Substitutions in a minibinder against CyaY

The target is the iron-sulfur cluster assembly protein CyaY from Bordetella bronchiseptica: MTETEFLALVDQVLDSIESQADDWAAGLDVDIEATRSGNVLTLVFEDGTQVVVNAQAAMQELWVAARSGGFHYRYDGQHWNDTRGGPRLPDALSQICSEAAGVPVSVRL

The starting design is a minibinder of 87 residues: MSAEEYEKKYEKLEKMVEEEGKKFLKEKAGKEVEVFMNPIGENGSFLIIIFMVDKGGKQKVFIIKKPEDVSLEEVLEKAAELIKKAQ

Modelled complex:
Amino acid sequence: MTETEFLALVDQVLDSIESQADDWAAGLDVDIEATRSGNVLTLVFEDGTQVVVNAQAAMQELWVAARSGGFHYRYDGQHWNDTRGGPRLPDALSQICSEAAGVPVSVRL
Amino acid sequence: MSAEEYEKKYEKLEKMVEEEGKKFLKEKAGKEVEVFMNPIGENGSFLIIIFMVDKGGKQKVFIIKKPEDVSLEEVLEKAAELIKKAQ
Repeated sequence: MTETEFLALVDQVLDSIESQADDWAAGLDVDIEATRSGNVLTLVFEDGTQVVVNAQAAMQELWVAARSGGFHYRYDGQHWNDTRGGPRLPDALSQICSEAAGVPVSVRL
Repeated sequence: MSAEEYEKKYEKLEKMVEEEGKKFLKEKAGKEVEVFMNPIGENGSFLIIIFMVDKGGKQKVFIIKKPEDVSLEEVLEKAAELIKKAQ
């Protein structure tokens, strides 16, 4: 995958996550703010907890920083796989965001 | 450089920044923090992401861009000032 193709994919993914966070804020009694700057997406939750998702083009990875740690994901043509063998990105973000929000939420990609 | 070589390089750098950043901020701001470094894929720039818990028990997060031409120490000095103000 070229760097240009990768960044286009990242743009789609971050837009989707941002849109889903907006839907949670609108449809649930949860105060969540999504802020995007280029290839960096920040989710700010009511208690001040934050989740940062950003792209690294040289490695073609998405990086997630959360209270629980730092996680790296690699795209295989269908899925964003954890480079350490953990849950895939949608499941991992669903868990991270549910814990931060205090209610179940789901990330789909 | 291969994608695997880039990944190993950034993992080593990430660990170094986390350890030195945490130590520096404890010395300069008097605060235990967690520090992450996320490459942003442009001009050798990184994000320095700092998680702290304030006096009220609330988590606070600072996100500071480190351009390639600005030293880690300069960025961490700015971070120390933000942490002092946020306590």

The site lies mostly on the target's strands, where nonpolar V52, W63 and A65 mix with polar Q50, N54 and H72 and charged E61 and R74. A helix adds A58 and M59, and loops add D47, R67 and R84. All structures and binding outcomes here are computed, not measured.

Every substitution is in the binder. Each trial is made from, and compared with, the parent sequence, meaning the best design so far. The first parent is the starting design, which has no reliably predicted placement on the target.

1. This trial changes I to V at position 49, in strand 2, and V to I at position 61, in strand 3. Neither original residue has known contacts. Does the pair hurt predicted binding? Result: Yes, it hurts predicted binding, and the parent stays. The variant also lacks a reliable placement, so contacts cannot explain the loss.

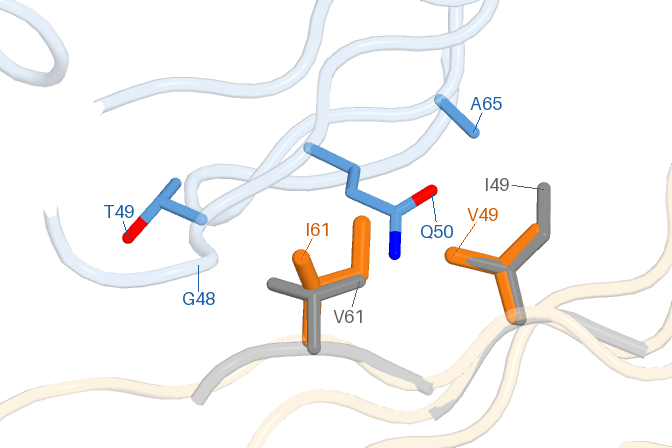
I to V at position 49 and V to I at position 61 near target T49, Q50 and A65, with the old binder laid onto the new pose, old side chains gray, new ones orange and target residues blue. Each close-up shows one of several predicted models, with close polar atoms joined by dashes; the text counts only contacts that most of the models share.

2. The substitutions are P to I at position 39, in strand 1, and V to N at position 61, again with no known contacts. Does the variant gain or lose predicted affinity? Result: It loses predicted affinity and is dropped. Its position on the target is uncertain, and the two effects cannot be separated.

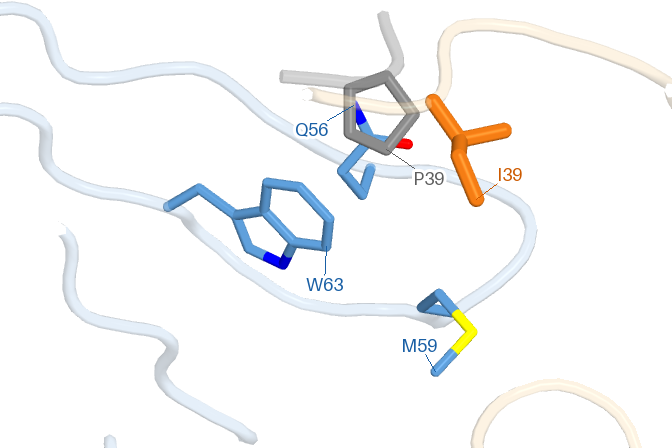
P to I at position 39, with target Q56, M59 and W63.

3. N to V at position 38 replaces a strand 1 amide whose partners are undetermined. Is binding expected to get worse or better? Result: Worse, by prediction, so N38 stays. No dependable complex emerges. Valine suits strands but has no hydrogen-bonding side chain, so the amide itself may matter.

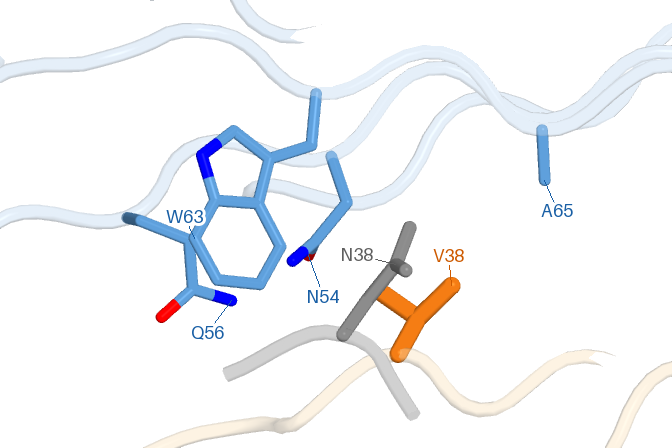
N to V at position 38, with target N54, Q56, W63 and A65.

4. L to V at position 47 shortens a strand 2 side chain with no established target contact. Does it hurt modelled binding? Result: Yes, modelled binding weakens, and L47 is kept. The binder's placement remains unsettled, leaving the cause open.

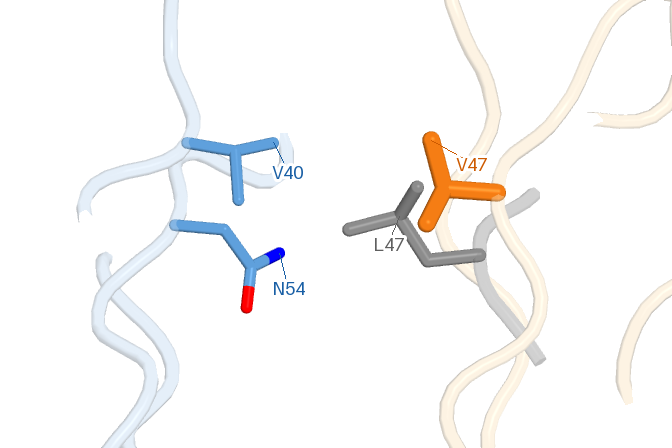
L to V at position 47, with target V40 and N54.

5. I to V at position 49 now comes alone, with the isoleucine's contacts still unknown. Does computed affinity rise or fall? Result: Computed affinity falls, and the parent stands. There are no trustworthy contacts to interpret, but this small truncation is unfavorable by itself and may have contributed to trial 1.

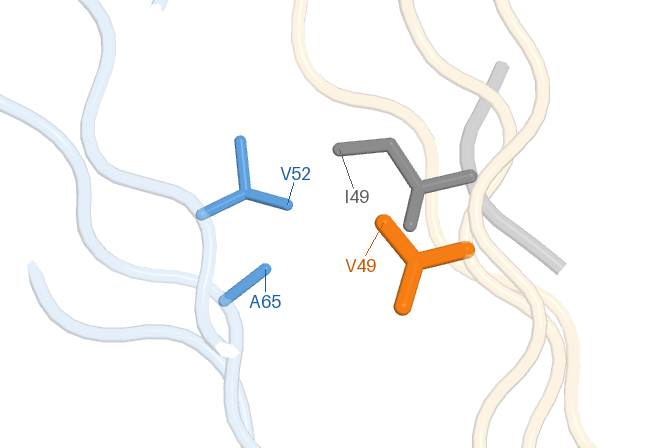
I to V at position 49, with target V52 and A65.

6. N to D at position 38 adds a negative charge to strand 1 with little change of shape, at a residue whose partners remain undetermined. Is predicted binding worse or better? Result: Worse, by prediction, and the substitution is discarded. The complex is again uncertain. With both valine and aspartate disfavored, this position may need a hydrogen-bond donor.

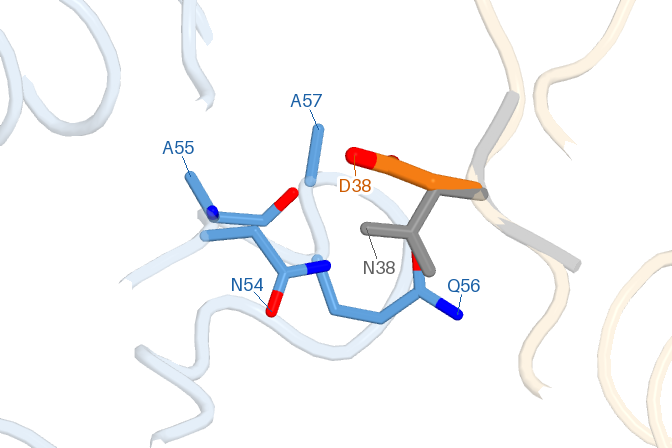
N to D at position 38, with target N54, A55 and Q56 and the old binder laid onto the new pose.

7. Y to L at position 6 replaces an aromatic residue in helix 1 that has no assignable contacts. Does it hurt predicted binding? Result: No, it helps predicted binding greatly, and the variant becomes the parent sequence. The binder now has a well-defined placement, with its L6 against target A58 and M59. Leucine probably fits this small nonpolar patch better than the bulkier, hydroxyl-bearing tyrosine, and it also favors helices.

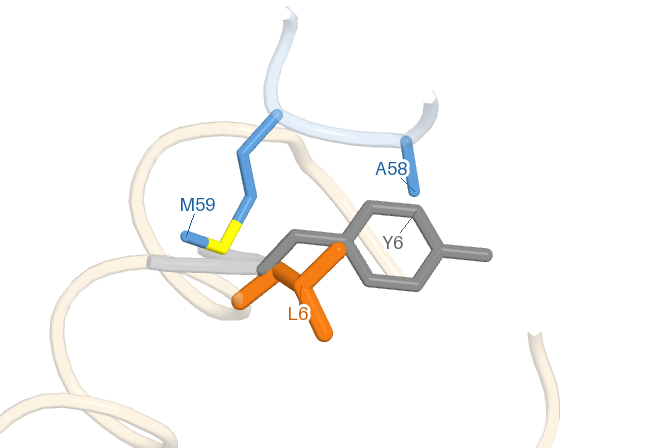
Y to L at position 6, with target A58 and M59.

8. F to M at position 36 removes a strand 1 ring that lies on target G69 and G70. Does the variant gain or lose predicted affinity? Result: It loses a great deal of predicted affinity, so F36 stays. The methionine touches target A65 instead, and binder I49 loses contact with target V52. Glycines leave their backbone open to packing, and withdrawing from this patch altogether may loosen the interface.

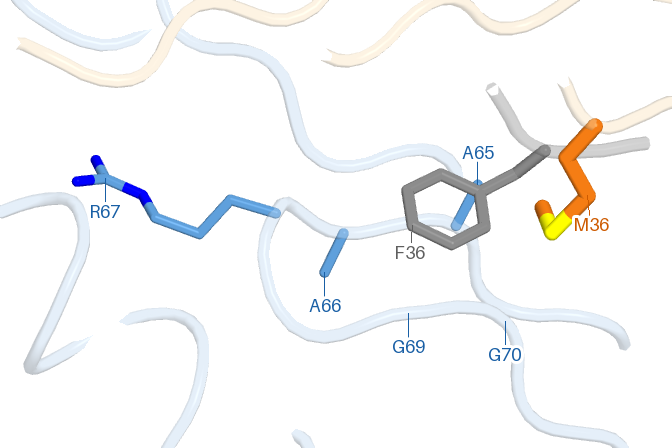
F to M at position 36, with target A65, G69 and G70.

9. I to K at position 48 alters a strand 2 residue that makes no consistent contact with the target. Is binding expected to get worse or better? Result: Much worse, by prediction, and the parent is retained. The binder no longer settles in a reliable position. In a strand, neighboring side chains point opposite ways, so with binder I49 facing the target, position 48 plausibly faces the binder's core, where a charge would be costly.

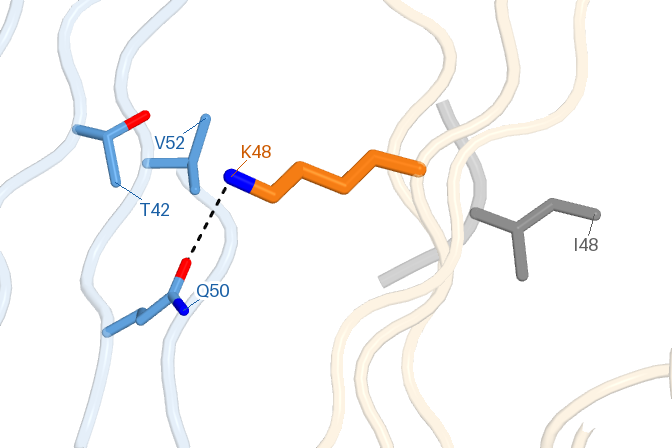
I to K at position 48, with target T42, Q50 and V52.

10. This trial pairs Y to Q at position 10 with N to V at position 38. Binder Y10, in helix 1, rests against target M59 and W63, while binder N38 hydrogen-bonds to target N54 and touches W63. Does the pair hurt modelled binding? Result: Yes, modelled binding suffers badly, and neither is kept. The defined placement disappears. Disturbed packing around target W63 is a plausible cause, though neither substitution can be singled out.

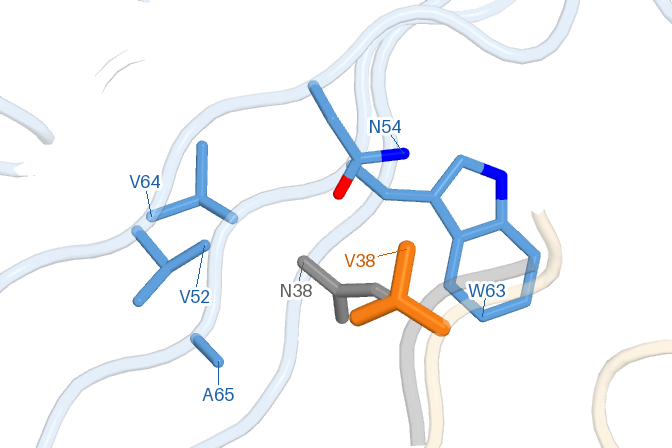
N to V at position 38, with target N54 and W63 and the variant laid onto the earlier design's pose.

11. N to L at position 38 comes with F to E at position 51. The asparagine engages target N54 and W63, and the phenylalanine, in strand 2, lies against target A66 and R67. Does computed affinity rise or fall? Result: Computed affinity falls sharply, and the parent stays. The binder docks differently, with L38 against target V40 and N54, and E51 only grazing target G70. The lost hydrogen bond, the lost ring or both could be responsible.

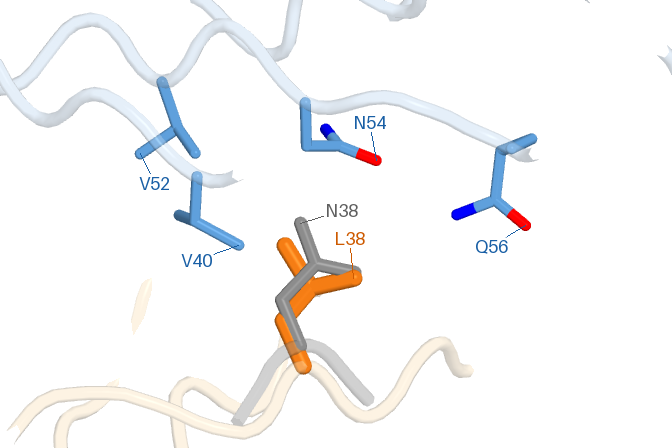
N to L at position 38, with target V40, V52 and N54 and the old binder laid onto the new pose.

12. The substitutions are E to P at position 7 and V to A at position 61. Binder E7, in helix 1, forms a salt bridge with target R74 but sits near the like-charged target E61. Binder V61 touches target T49 and Q50. Is predicted binding worse or better? Result: Far worse, by prediction, so both are dropped. The proline touches target M59, and the alanine reaches only target Q50. Binder F51 picks up target Q50 and A65, while binder Q59 leaves target R67. Proline may distort the helix and alanine may leave a gap, but their shares are unknown.

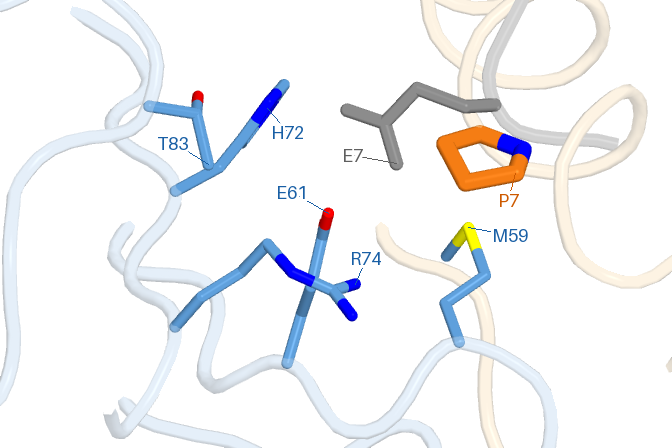
E to P at position 7, with target M59, E61, H72 and R74.

13. L to A at position 6 accompanies F to I at position 51. The leucine covers target A58 and M59, and the phenylalanine covers target A66 and R67. Does the pair hurt predicted binding? Result: Yes, it hurts predicted binding severely, and the parent stands. No dependable complex remains. Shrinking side chains at separate patches probably removes too much packing, although neither change is tested alone.

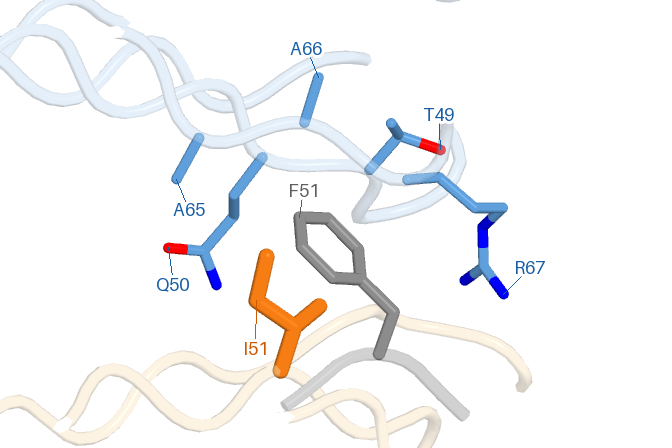
F to I at position 51, with target Q50, A66 and R67.

14. F to K at position 36 puts a long, charged side chain in place of the ring over target G69 and G70. Does the variant gain or lose predicted affinity? Result: Neither; predicted affinity is roughly conserved, and the parent keeps F36. The lysine lies along target A65 and G69, while binder Q59 and I63 lose contact with target R67 and V52, respectively. A ring thus seems dispensable. Unlike methionine, lysine preserves the G69 contact and binder I49's packing against target V52, which may explain the difference.

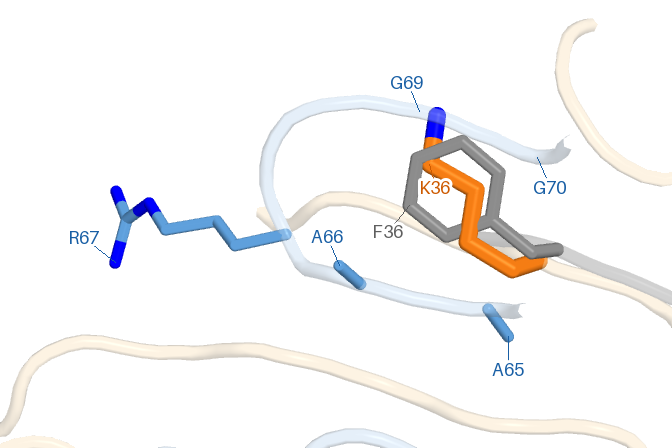
F to K at position 36, with target A65, G69 and G70.

15. P to I at position 39 is now made alone. The proline nestles against target Q56 and W63, and its backbone hydrogen-bonds to target N54. Is binding expected to get worse or better? Result: Much worse, by prediction, so P39 stays. The variant cannot be placed reliably. Proline's compact ring may hold the backbone in a shape that suits these contacts, which the branched isoleucine might not reproduce.

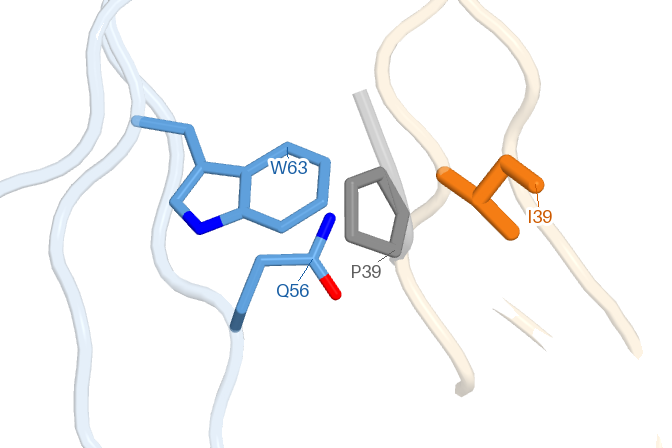
P to I at position 39, with target Q56 and W63.

16. V to D at position 53 changes a strand 2 residue with no persistent target contact. Does it hurt modelled binding? Result: Yes, modelled binding weakens greatly, and the substitution is discarded. The binder's placement becomes uncertain. Direct contacts do not explain this, but a negative charge here may disturb the binder's sheet or its approach to the target.

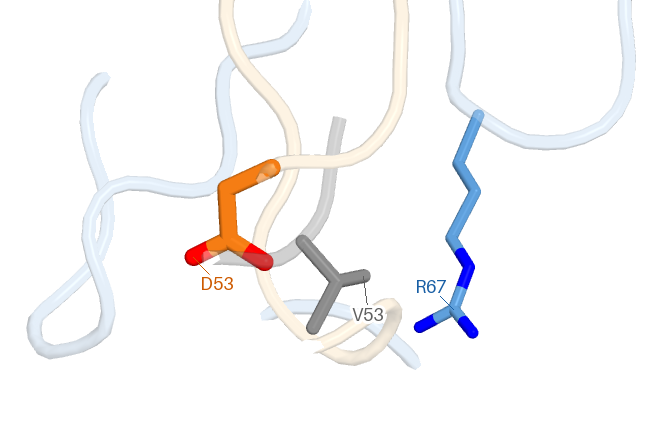
V to D at position 53, with target R67.

17. E to K at position 7 comes with V to N at position 53. The glutamate pairs with target R74 while lying close to target E61, and the valine has no regular target partner. Does the variant gain or lose predicted affinity? Result: It gains predicted affinity and becomes the parent sequence. Binder K7 forms a salt bridge with target E61, hydrogen-bonds to H72 and packs against M59 and E61. Binder N53 has no lasting target contact. Binder K58 now touches target D47, and binder Q59 trades packing against target D47 and G48 for a hydrogen bond to T49. Turning repulsion into attraction at target E61 is a plausible reason, but neither substitution is isolated. That asparagine is accommodated suggests aspartate's charge was the difficulty at position 53.

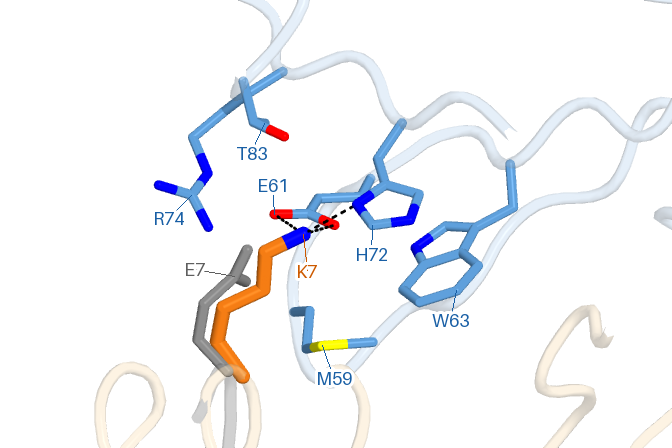
E to K at position 7, with target M59, E61, H72 and R74.

The best design overall comes from trial 17. It carries Y to L at position 6, E to K at position 7 and V to N at position 53, has a confidently modelled interface, and is predicted to bind far better than the starting design.

Its sequence is: MSAEELKKKYEKLEKMVEEEGKKFLKEKAGKEVEVFMNPIGENGSFLIIIFMNDKGGKQKVFIIKKPEDVSLEEVLEKAAELIKKAQ

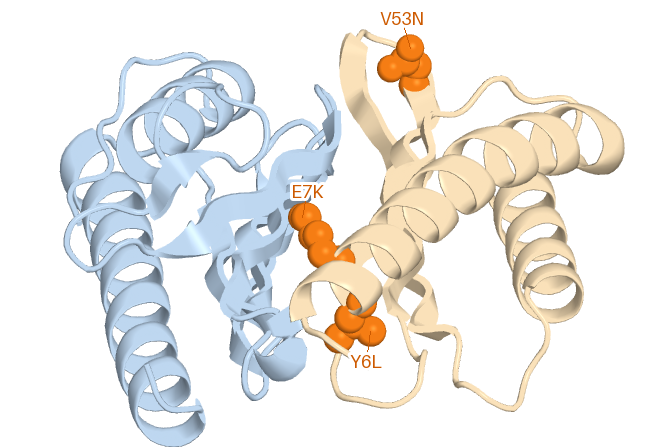
The whole final complex, with the target pale blue, the binder pale orange and the side chains that differ from the start as orange spheres.

On the binder's first helix, the predictions favor leucine over tyrosine at position 6, against target A58 and M59. This is the only gain traced to a single substitution. Nearby, binder Y10 covers target M59 and W63. The favored design also matches charges, setting binder K7 against target E61, and binder E11 and E14 against target R84.

On the binder's sheet, the predictions favor an amide at position 38 and proline at position 39, which both hydrogen-bond to target N54, the proline through its backbone, and pack against W63. Position 36 accepts phenylalanine or lysine, each reaching target G69. Nonpolar side chains cover much of the rest: binder I49 and I63 meet target V52, binder F51 meets target A66 and R67, and binder V61 meets target T49 and Q50. Of these, only position 49 is tested alone.

The predictions argue against methionine at position 36, valine or aspartate at 38, isoleucine at 39, and shortening 47 or 49 to valine. Paired substitutions give less direct warnings against proline in helix 1 and against removing the rings at 10 and 51. They also favor avoiding lysine at 48 and aspartate at 53, where a new charge sharply lowers predicted binding even though the original residues make no sustained contact with the target.